Biochemist: How does a nanobody grip a site where nonpolar prolines and leucines lie among charged side chains? That is the problem posed by this bacterial CoA-binding domain-containing protein.

The target: MAESQDYEPMLEMQVVAVVGCSPDPAKPSCRVASYLMEAGYRVIPVNPKFEEILGERCYPDLRAIPEPVEVVDIFRKADQVLGVVQEAIAIKAKGVWIQDGIQAPEAARLAREHGLKVVVDDCIMRQHLSRFGR

The starting nanobody: EVQLVESGGGLVQPGRSLTLSCAASGFISDNDWMGWYRQAPGKQRELVAAIYKGYTAYIDSVRGRFTISRDNAKNSIYLQMNSLRPEDTALYYCARHEFNPSDGGVITYWGQGTQVTVSS

Backbone model:
């Protein structure tokens, strides 16, 4: 199946849940979340280990978020991605973005089958920079 | 290249306070990602606190007891450590993270560390 990457539709959304978000600046998920906040997105960190990240309430999973989510940005091991995509579908997110180095073809297929926009194995921050950066 | 020099560690009794300092050899600004990390014997280095612009982060075990701050005029960050506990004993490192948006890479510069020992 040819992989269509839905970059522009998702970059134009506003509310982004970052799954696997870390408060550690040495981690990619911290840097990406901070970048998105600075770019004007509503960023919701998701990680069961933390109650707050980068000044925002952090939720243990997607189902706990008390507001609509548009993009689910995923920093999880490949074998955990399918579960996150199933949660994204259940909360009626509009798209999933599976970050750099994460191969999850079954999860991507499931998301597309349910009408979600999908990006796989790419960085939302890098793609935003290339289009809207200095 | 950035050099980082930590100071202010020492031996203190439980419940006491220490202030750690980290002086950078070059200019720092609110745009610099900086943090304090610690490594106890036999454990991996872990984040303690981080600062970036108006944002701070703390691990749960230090929240409410430790405060990170930045003074750009002195090219320094600080860690105020109150109500110290024996489990805070570790080598404390300052770090500066330089983010390259062109390729998404990060270069981390580490200090050599300052020892904090909390013991009665």

Structural biologist: It has to cover nonpolar surface while leaving charges either paired or in water. The structures and outcomes here are computed, and none has been measured. Numbering runs sequentially along each chain, not by an antibody scheme.

Biochemist: Take Ser102Asp in the binder's CDR3, where serine has no steady hold on the target.

Structural biologist: The change is predicted to be beneficial, and this design becomes the current lead. Aspartate finds no steady partner either, but the pose shifts: binder Trp33 gains target Arg31, and binder Val106 gains target Ala26. The benefit may be indirect.

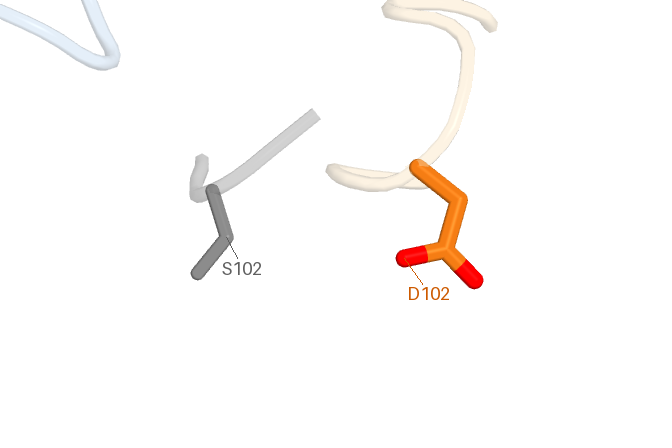
Ser102Asp, with the old binder overlaid on the new pose, the old side chain gray and the new orange; target residues, blue elsewhere, are too distant to appear. Dashes in these pictures mark polar contacts in a single prediction; the discussion ignores those that don't recur across predictions.

Biochemist: What about Thr108Ser? That CDR3 threonine only grazes target Ala26.

Structural biologist: It is predicted to be neutral, so threonine stays. Serine makes no lasting contact, and a shifted pose trades some packing interactions for others, perhaps evenly.

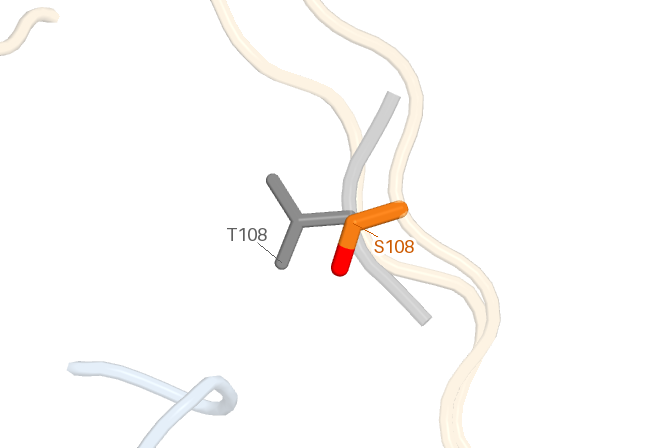
Thr108Ser, with the old binder overlaid on the new pose and no target residue near enough to draw.

Biochemist: Val106 in CDR3 rests against target Ala26 and Pro28. How does Val106Gln fare?

Structural biologist: It is predicted to destabilize the complex greatly. No reliable pose emerges, but a longer, polar side chain plausibly suits this small nonpolar patch poorly.

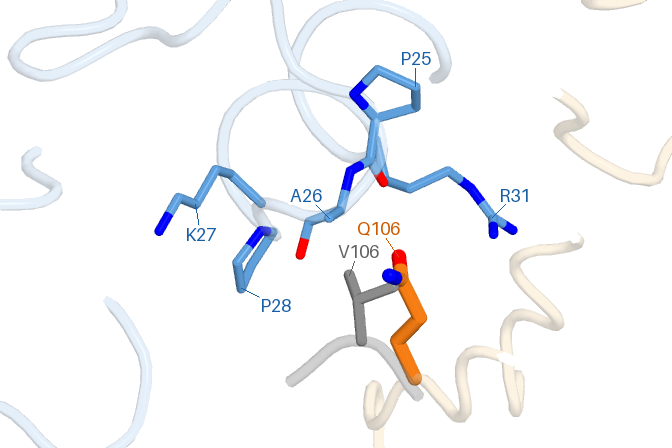
Val106Gln overlaid on the earlier pose, near target Ala26, Pro28 and Arg31.

Biochemist: And Trp33Leu in CDR1? The tryptophan covers target Pro25, Cys30, Arg31 and Ser34.

Structural biologist: The prediction is strongly deleterious, with the binder's placement uncertain. Leucine probably cannot span the surface that a flat aromatic ring covers.

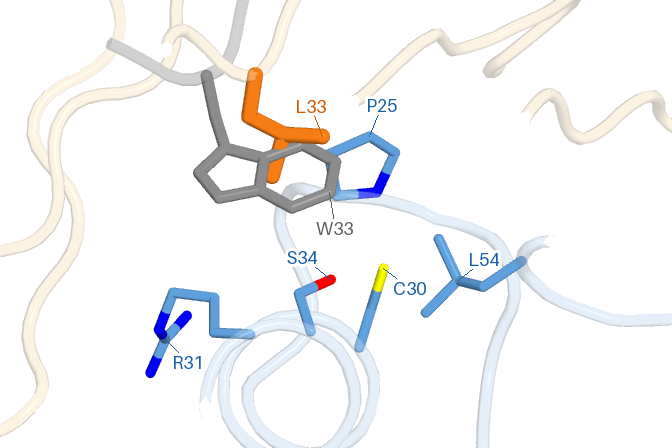
Trp33Leu beside target Pro25, Cys30, Arg31 and Ser34.

Biochemist: Tyr52 in CDR2 lies against target Glu38 and hydrogen-bonds to it. What does Tyr52Lys do?

Structural biologist: It is predicted to destabilize the complex. The new lysine forms a salt bridge with Glu38, but neighbouring binder Lys53 loses its own. The two lysines may compete for one carboxylate.

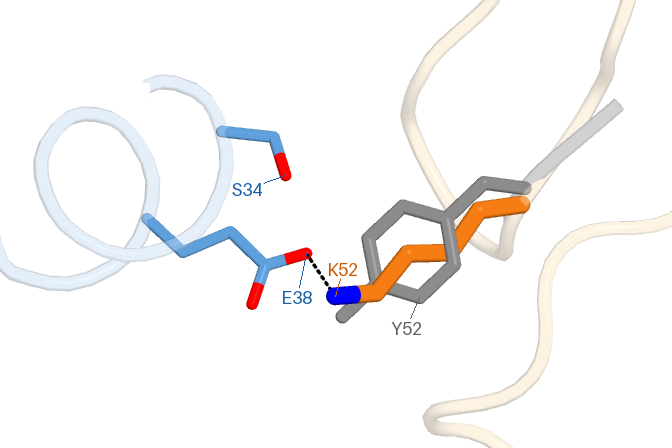
Tyr52Lys with target Ser34 and Glu38.

Biochemist: Asp103Arg reverses a CDR3 charge that just brushes target Asp100. What follows?

Structural biologist: A deleterious effect is predicted. Arginine only skims target Asp100 and Arg126, forming no salt bridge. Binder Trp33 gains a hydrogen bond, but it and Tyr52 each lose some packing, which may cost more.

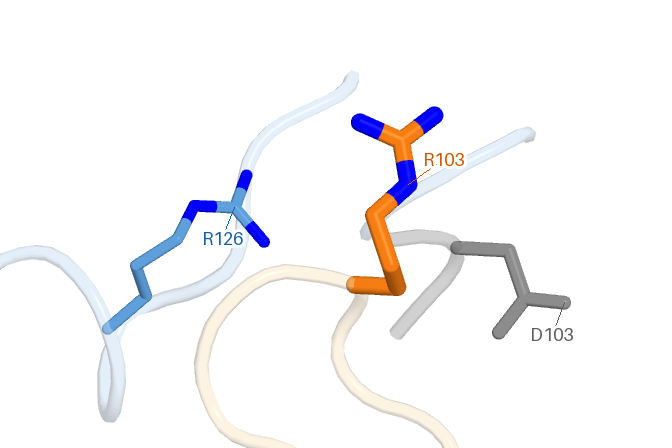
Asp103Arg near target Arg126.

Biochemist: Suppose Tyr52Ser and Val106Tyr come together, altering the binder's contacts with target Glu38 and with Ala26 and Pro28, respectively.

Structural biologist: The pair is predicted to be highly deleterious and yields no dependable pose. Serine may be too short or tyrosine too bulky, but their effects cannot be separated.

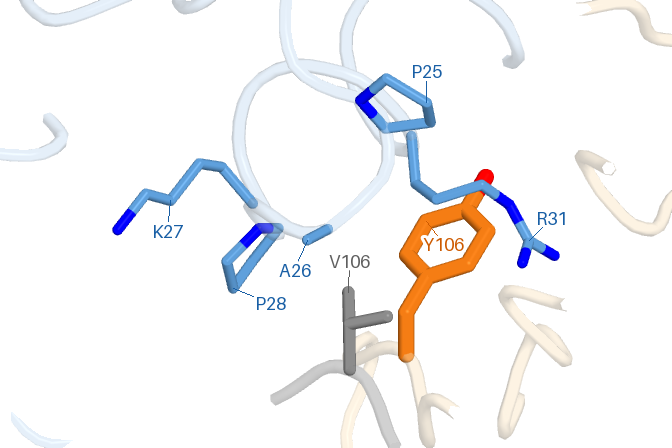
Val106Tyr overlaid on the earlier pose, near target Ala26, Lys27 and Pro28.

Biochemist: Tyr55 in CDR2 leans on target Leu54. How about Tyr55Thr?

Structural biologist: That is predicted to destabilize the complex. The pose is uncertain, though threonine may lack the reach to cover the leucine.

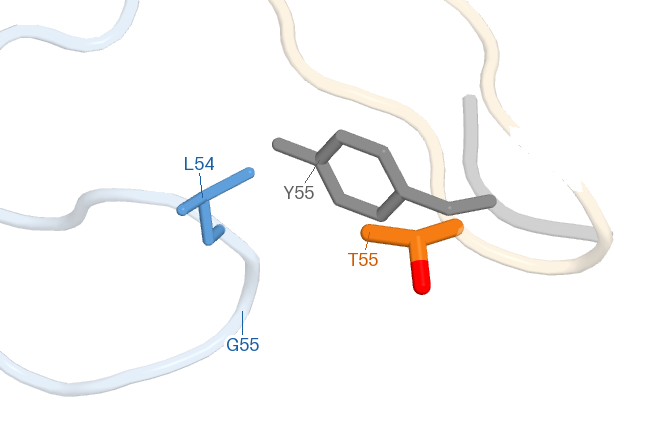
Tyr55Thr beside target Leu54 and Gly55.

Biochemist: Pro101 in CDR3 hydrogen-bonds through its backbone to target Arg126. What happens with Pro101Val?

Structural biologist: It is predicted to stabilize the complex greatly and joins Asp102 in the current lead. Valine keeps the backbone bond and adds packing against Arg126. Its branched side chain probably suits the nonpolar stretch of the arginine.

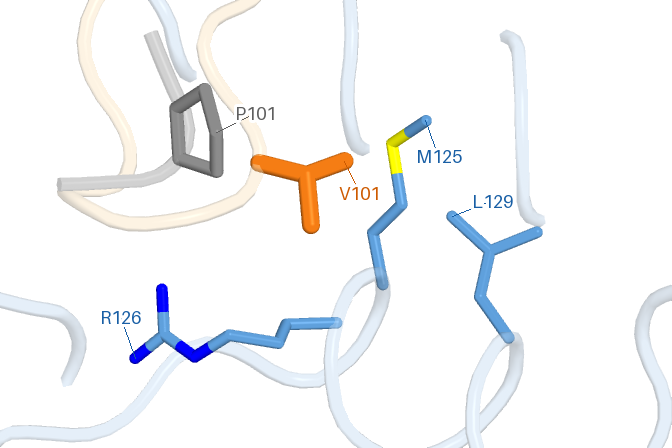
Pro101Val with target Met125, Arg126 and Leu129.

Biochemist: Consider Trp33Tyr with Ile107Lys. The tryptophan still covers target Pro25, Cys30, Arg31 and Ser34, while the CDR3 isoleucine has no regular partner.

Structural biologist: Together they are predicted to be beneficial, and both enter the current lead. Tyr33 keeps Pro25 and Arg31 and hydrogen-bonds to Ser34, while Lys107 makes no steady contact. Binder Tyr52 trades target Glu38 for Leu54. A ring bearing a hydroxyl seems apt at 33, but neither change can be credited alone.

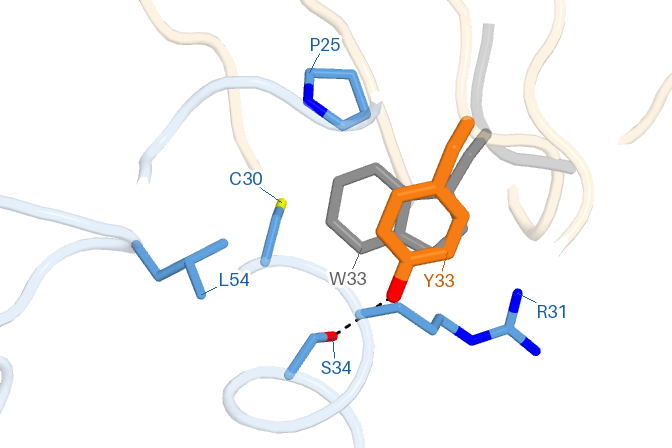
Trp33Tyr among target Pro25, Cys30, Arg31 and Ser34.

Biochemist: Phe99 in CDR3 nestles among target Pro28, Arg31, Val32 and Met125. What of Phe99Trp?

Structural biologist: The change is predicted to be severely deleterious. Tryptophan hydrogen-bonds to the target's Pro25 backbone but leaves Val32 and Met125, and binder Val101 and Asp102 lose their backbone bonds to target Arg126. The larger ring probably fits poorly and disturbs the loop.

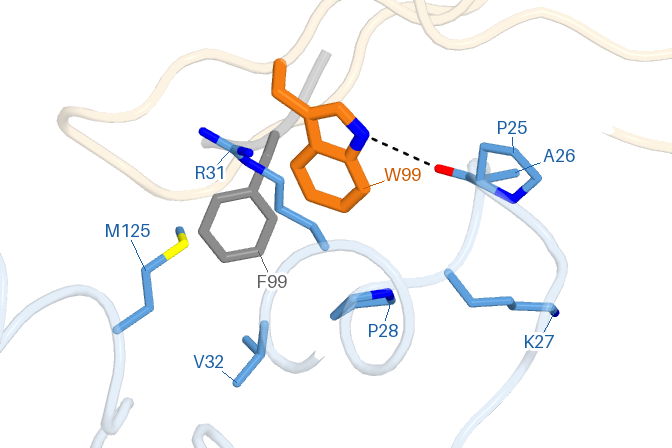
Phe99Trp with target Pro25, Pro28, Arg31, Val32 and Met125.

Biochemist: Back at binder Tyr55, against target Leu54, what does Tyr55Val give?

Structural biologist: A predicted destabilization. Valine touches target Glu38 instead, and binder Tyr52 also loses Leu54. As with threonine, a short branched side chain seems unable to replace the ring.

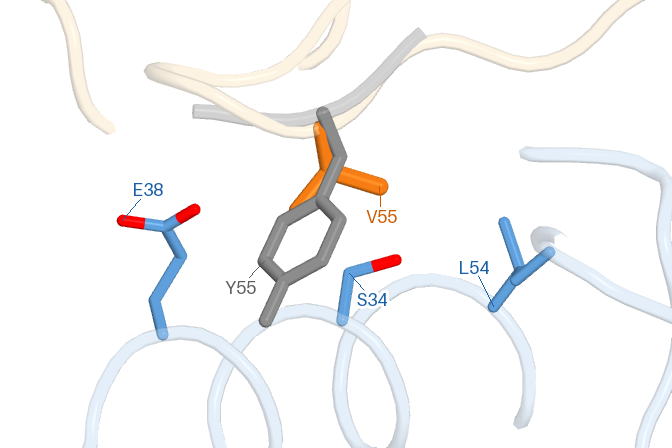
Tyr55Val, with the old binder overlaid on the new pose, near target Ser34, Glu38 and Leu54.

Biochemist: And Val106Leu, where the binder meets target Ala26 and Pro28?

Structural biologist: Leucine is predicted to destabilize the complex sharply, leaving no trustworthy pose. Taken with glutamine, this suggests that being nonpolar is not enough here and that valine's compact shape matters.

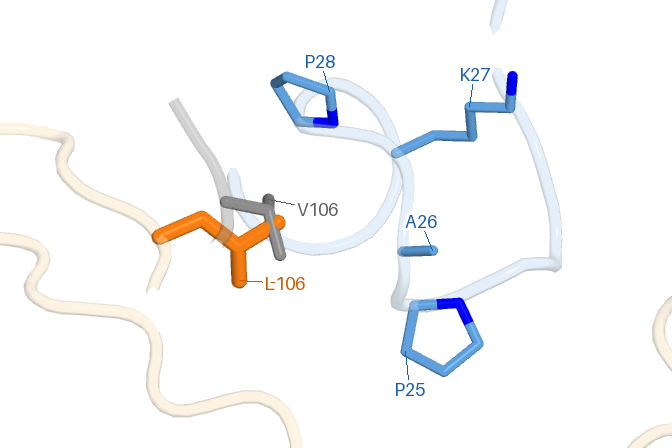
Val106Leu overlaid on the earlier pose, beside target Ala26 and Pro28.

Biochemist: Val101Gly removes a binder side chain lying against target Arg126, beside the backbone hydrogen bond. With what result?

Structural biologist: It is predicted to be very deleterious. The binder cannot be placed reliably; lost packing and a floppier loop are both plausible causes.

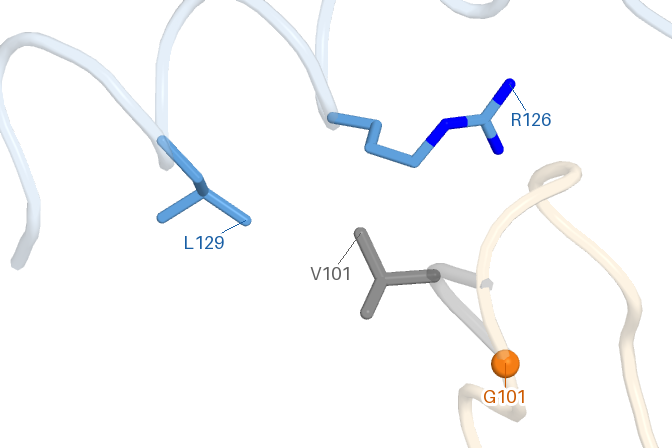
Val101Gly overlaid on the earlier pose, near target Arg126 and Leu129.

Biochemist: Gly105 in CDR3 makes glancing contact with target Pro28. How does Gly105Thr do?

Structural biologist: It is predicted to stabilize the complex and is carried into the current lead. Threonine has no steady target partner, so the contacts do not explain the gain. It might restrict the loop's motion.

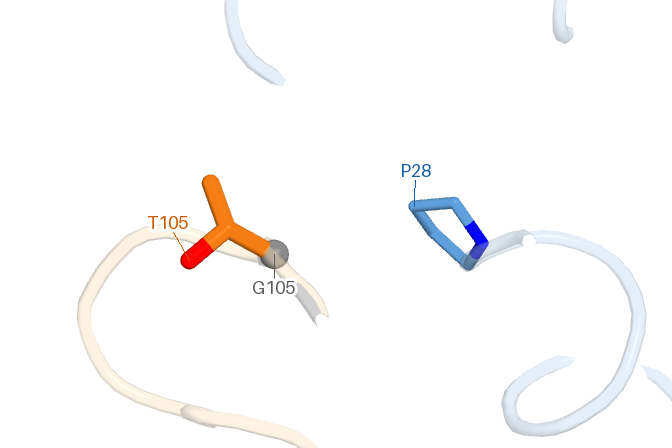
Gly105Thr near target Pro28.

Biochemist: His97 in CDR3 sits against target Pro25 and Ala26. What about His97Val?

Structural biologist: A strongly deleterious effect is predicted. Valine keeps both contacts and adds a backbone hydrogen bond to target Arg31. However, binder Tyr52 loses target Pro23 and Pro25, and binder Phe99 loses target Val32. Those losses may outweigh the gains, which include extra packing by binder Val101.

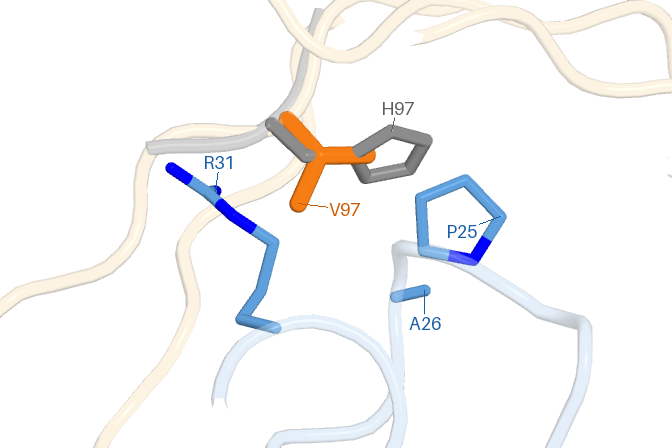
His97Val with target Pro25, Ala26 and Arg31.

Biochemist: Which design comes out best overall?

Structural biologist: The one carrying Trp33Tyr, Pro101Val, Ser102Asp, Gly105Thr and Ile107Lys. Its interface is modelled with confidence, and the changes together are predicted to stabilize the complex greatly relative to the start.

Its sequence: EVQLVESGGGLVQPGRSLTLSCAASGFISDNDYMGWYRQAPGKQRELVAAIYKGYTAYIDSVRGRFTISRDNAKNSIYLQMNSLRPEDTALYYCARHEFNVDDGTVKTYWGQGTQVTVSS

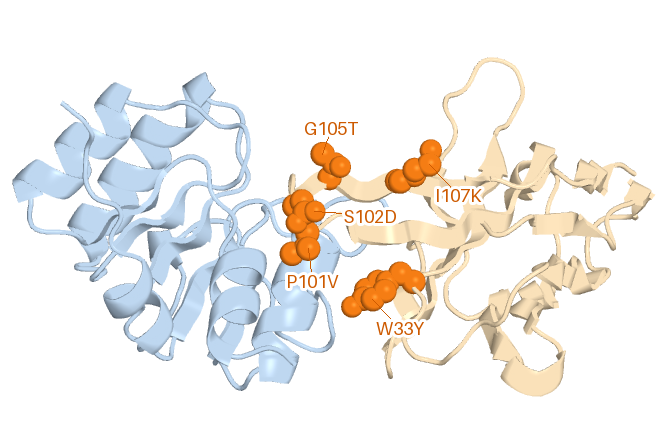
The whole final complex, with the target pale blue, the binder pale orange and the side chains that differ from the start as orange spheres.

Biochemist: So what does this target want from a binder?

Structural biologist: The predictions favor closely fitted rings and compact nonpolar side chains. In CDR3, that means histidine at 97 against target Pro25 and Ala26, phenylalanine at 99 reaching Val32 and Met125, valine at 101 along Arg126, and valine at 106 on Ala26 and Pro28. They also favor an aromatic at binder position 33 over target Pro25 and Arg31, and tyrosines at 52 and 55 around target Leu54.

Polar contacts complete the modelled interface: binder Lys53 pairs with target Glu38, framework Tyr37 hydrogen-bonds to target Asp24, and the binder's backbone at 101 and 102 holds target Arg126. Aspartate at 102 and threonine at 105 are favored for less obvious reasons.

The predictions argue against enlarging 99 or 106, replacing the rings at 33, 55 or 97 with small branched side chains, putting glycine at 101, or adding positive charge at 52 or 103. Here, a new hydrogen bond or salt bridge does not seem to guarantee a gain when existing contacts are lost to make it.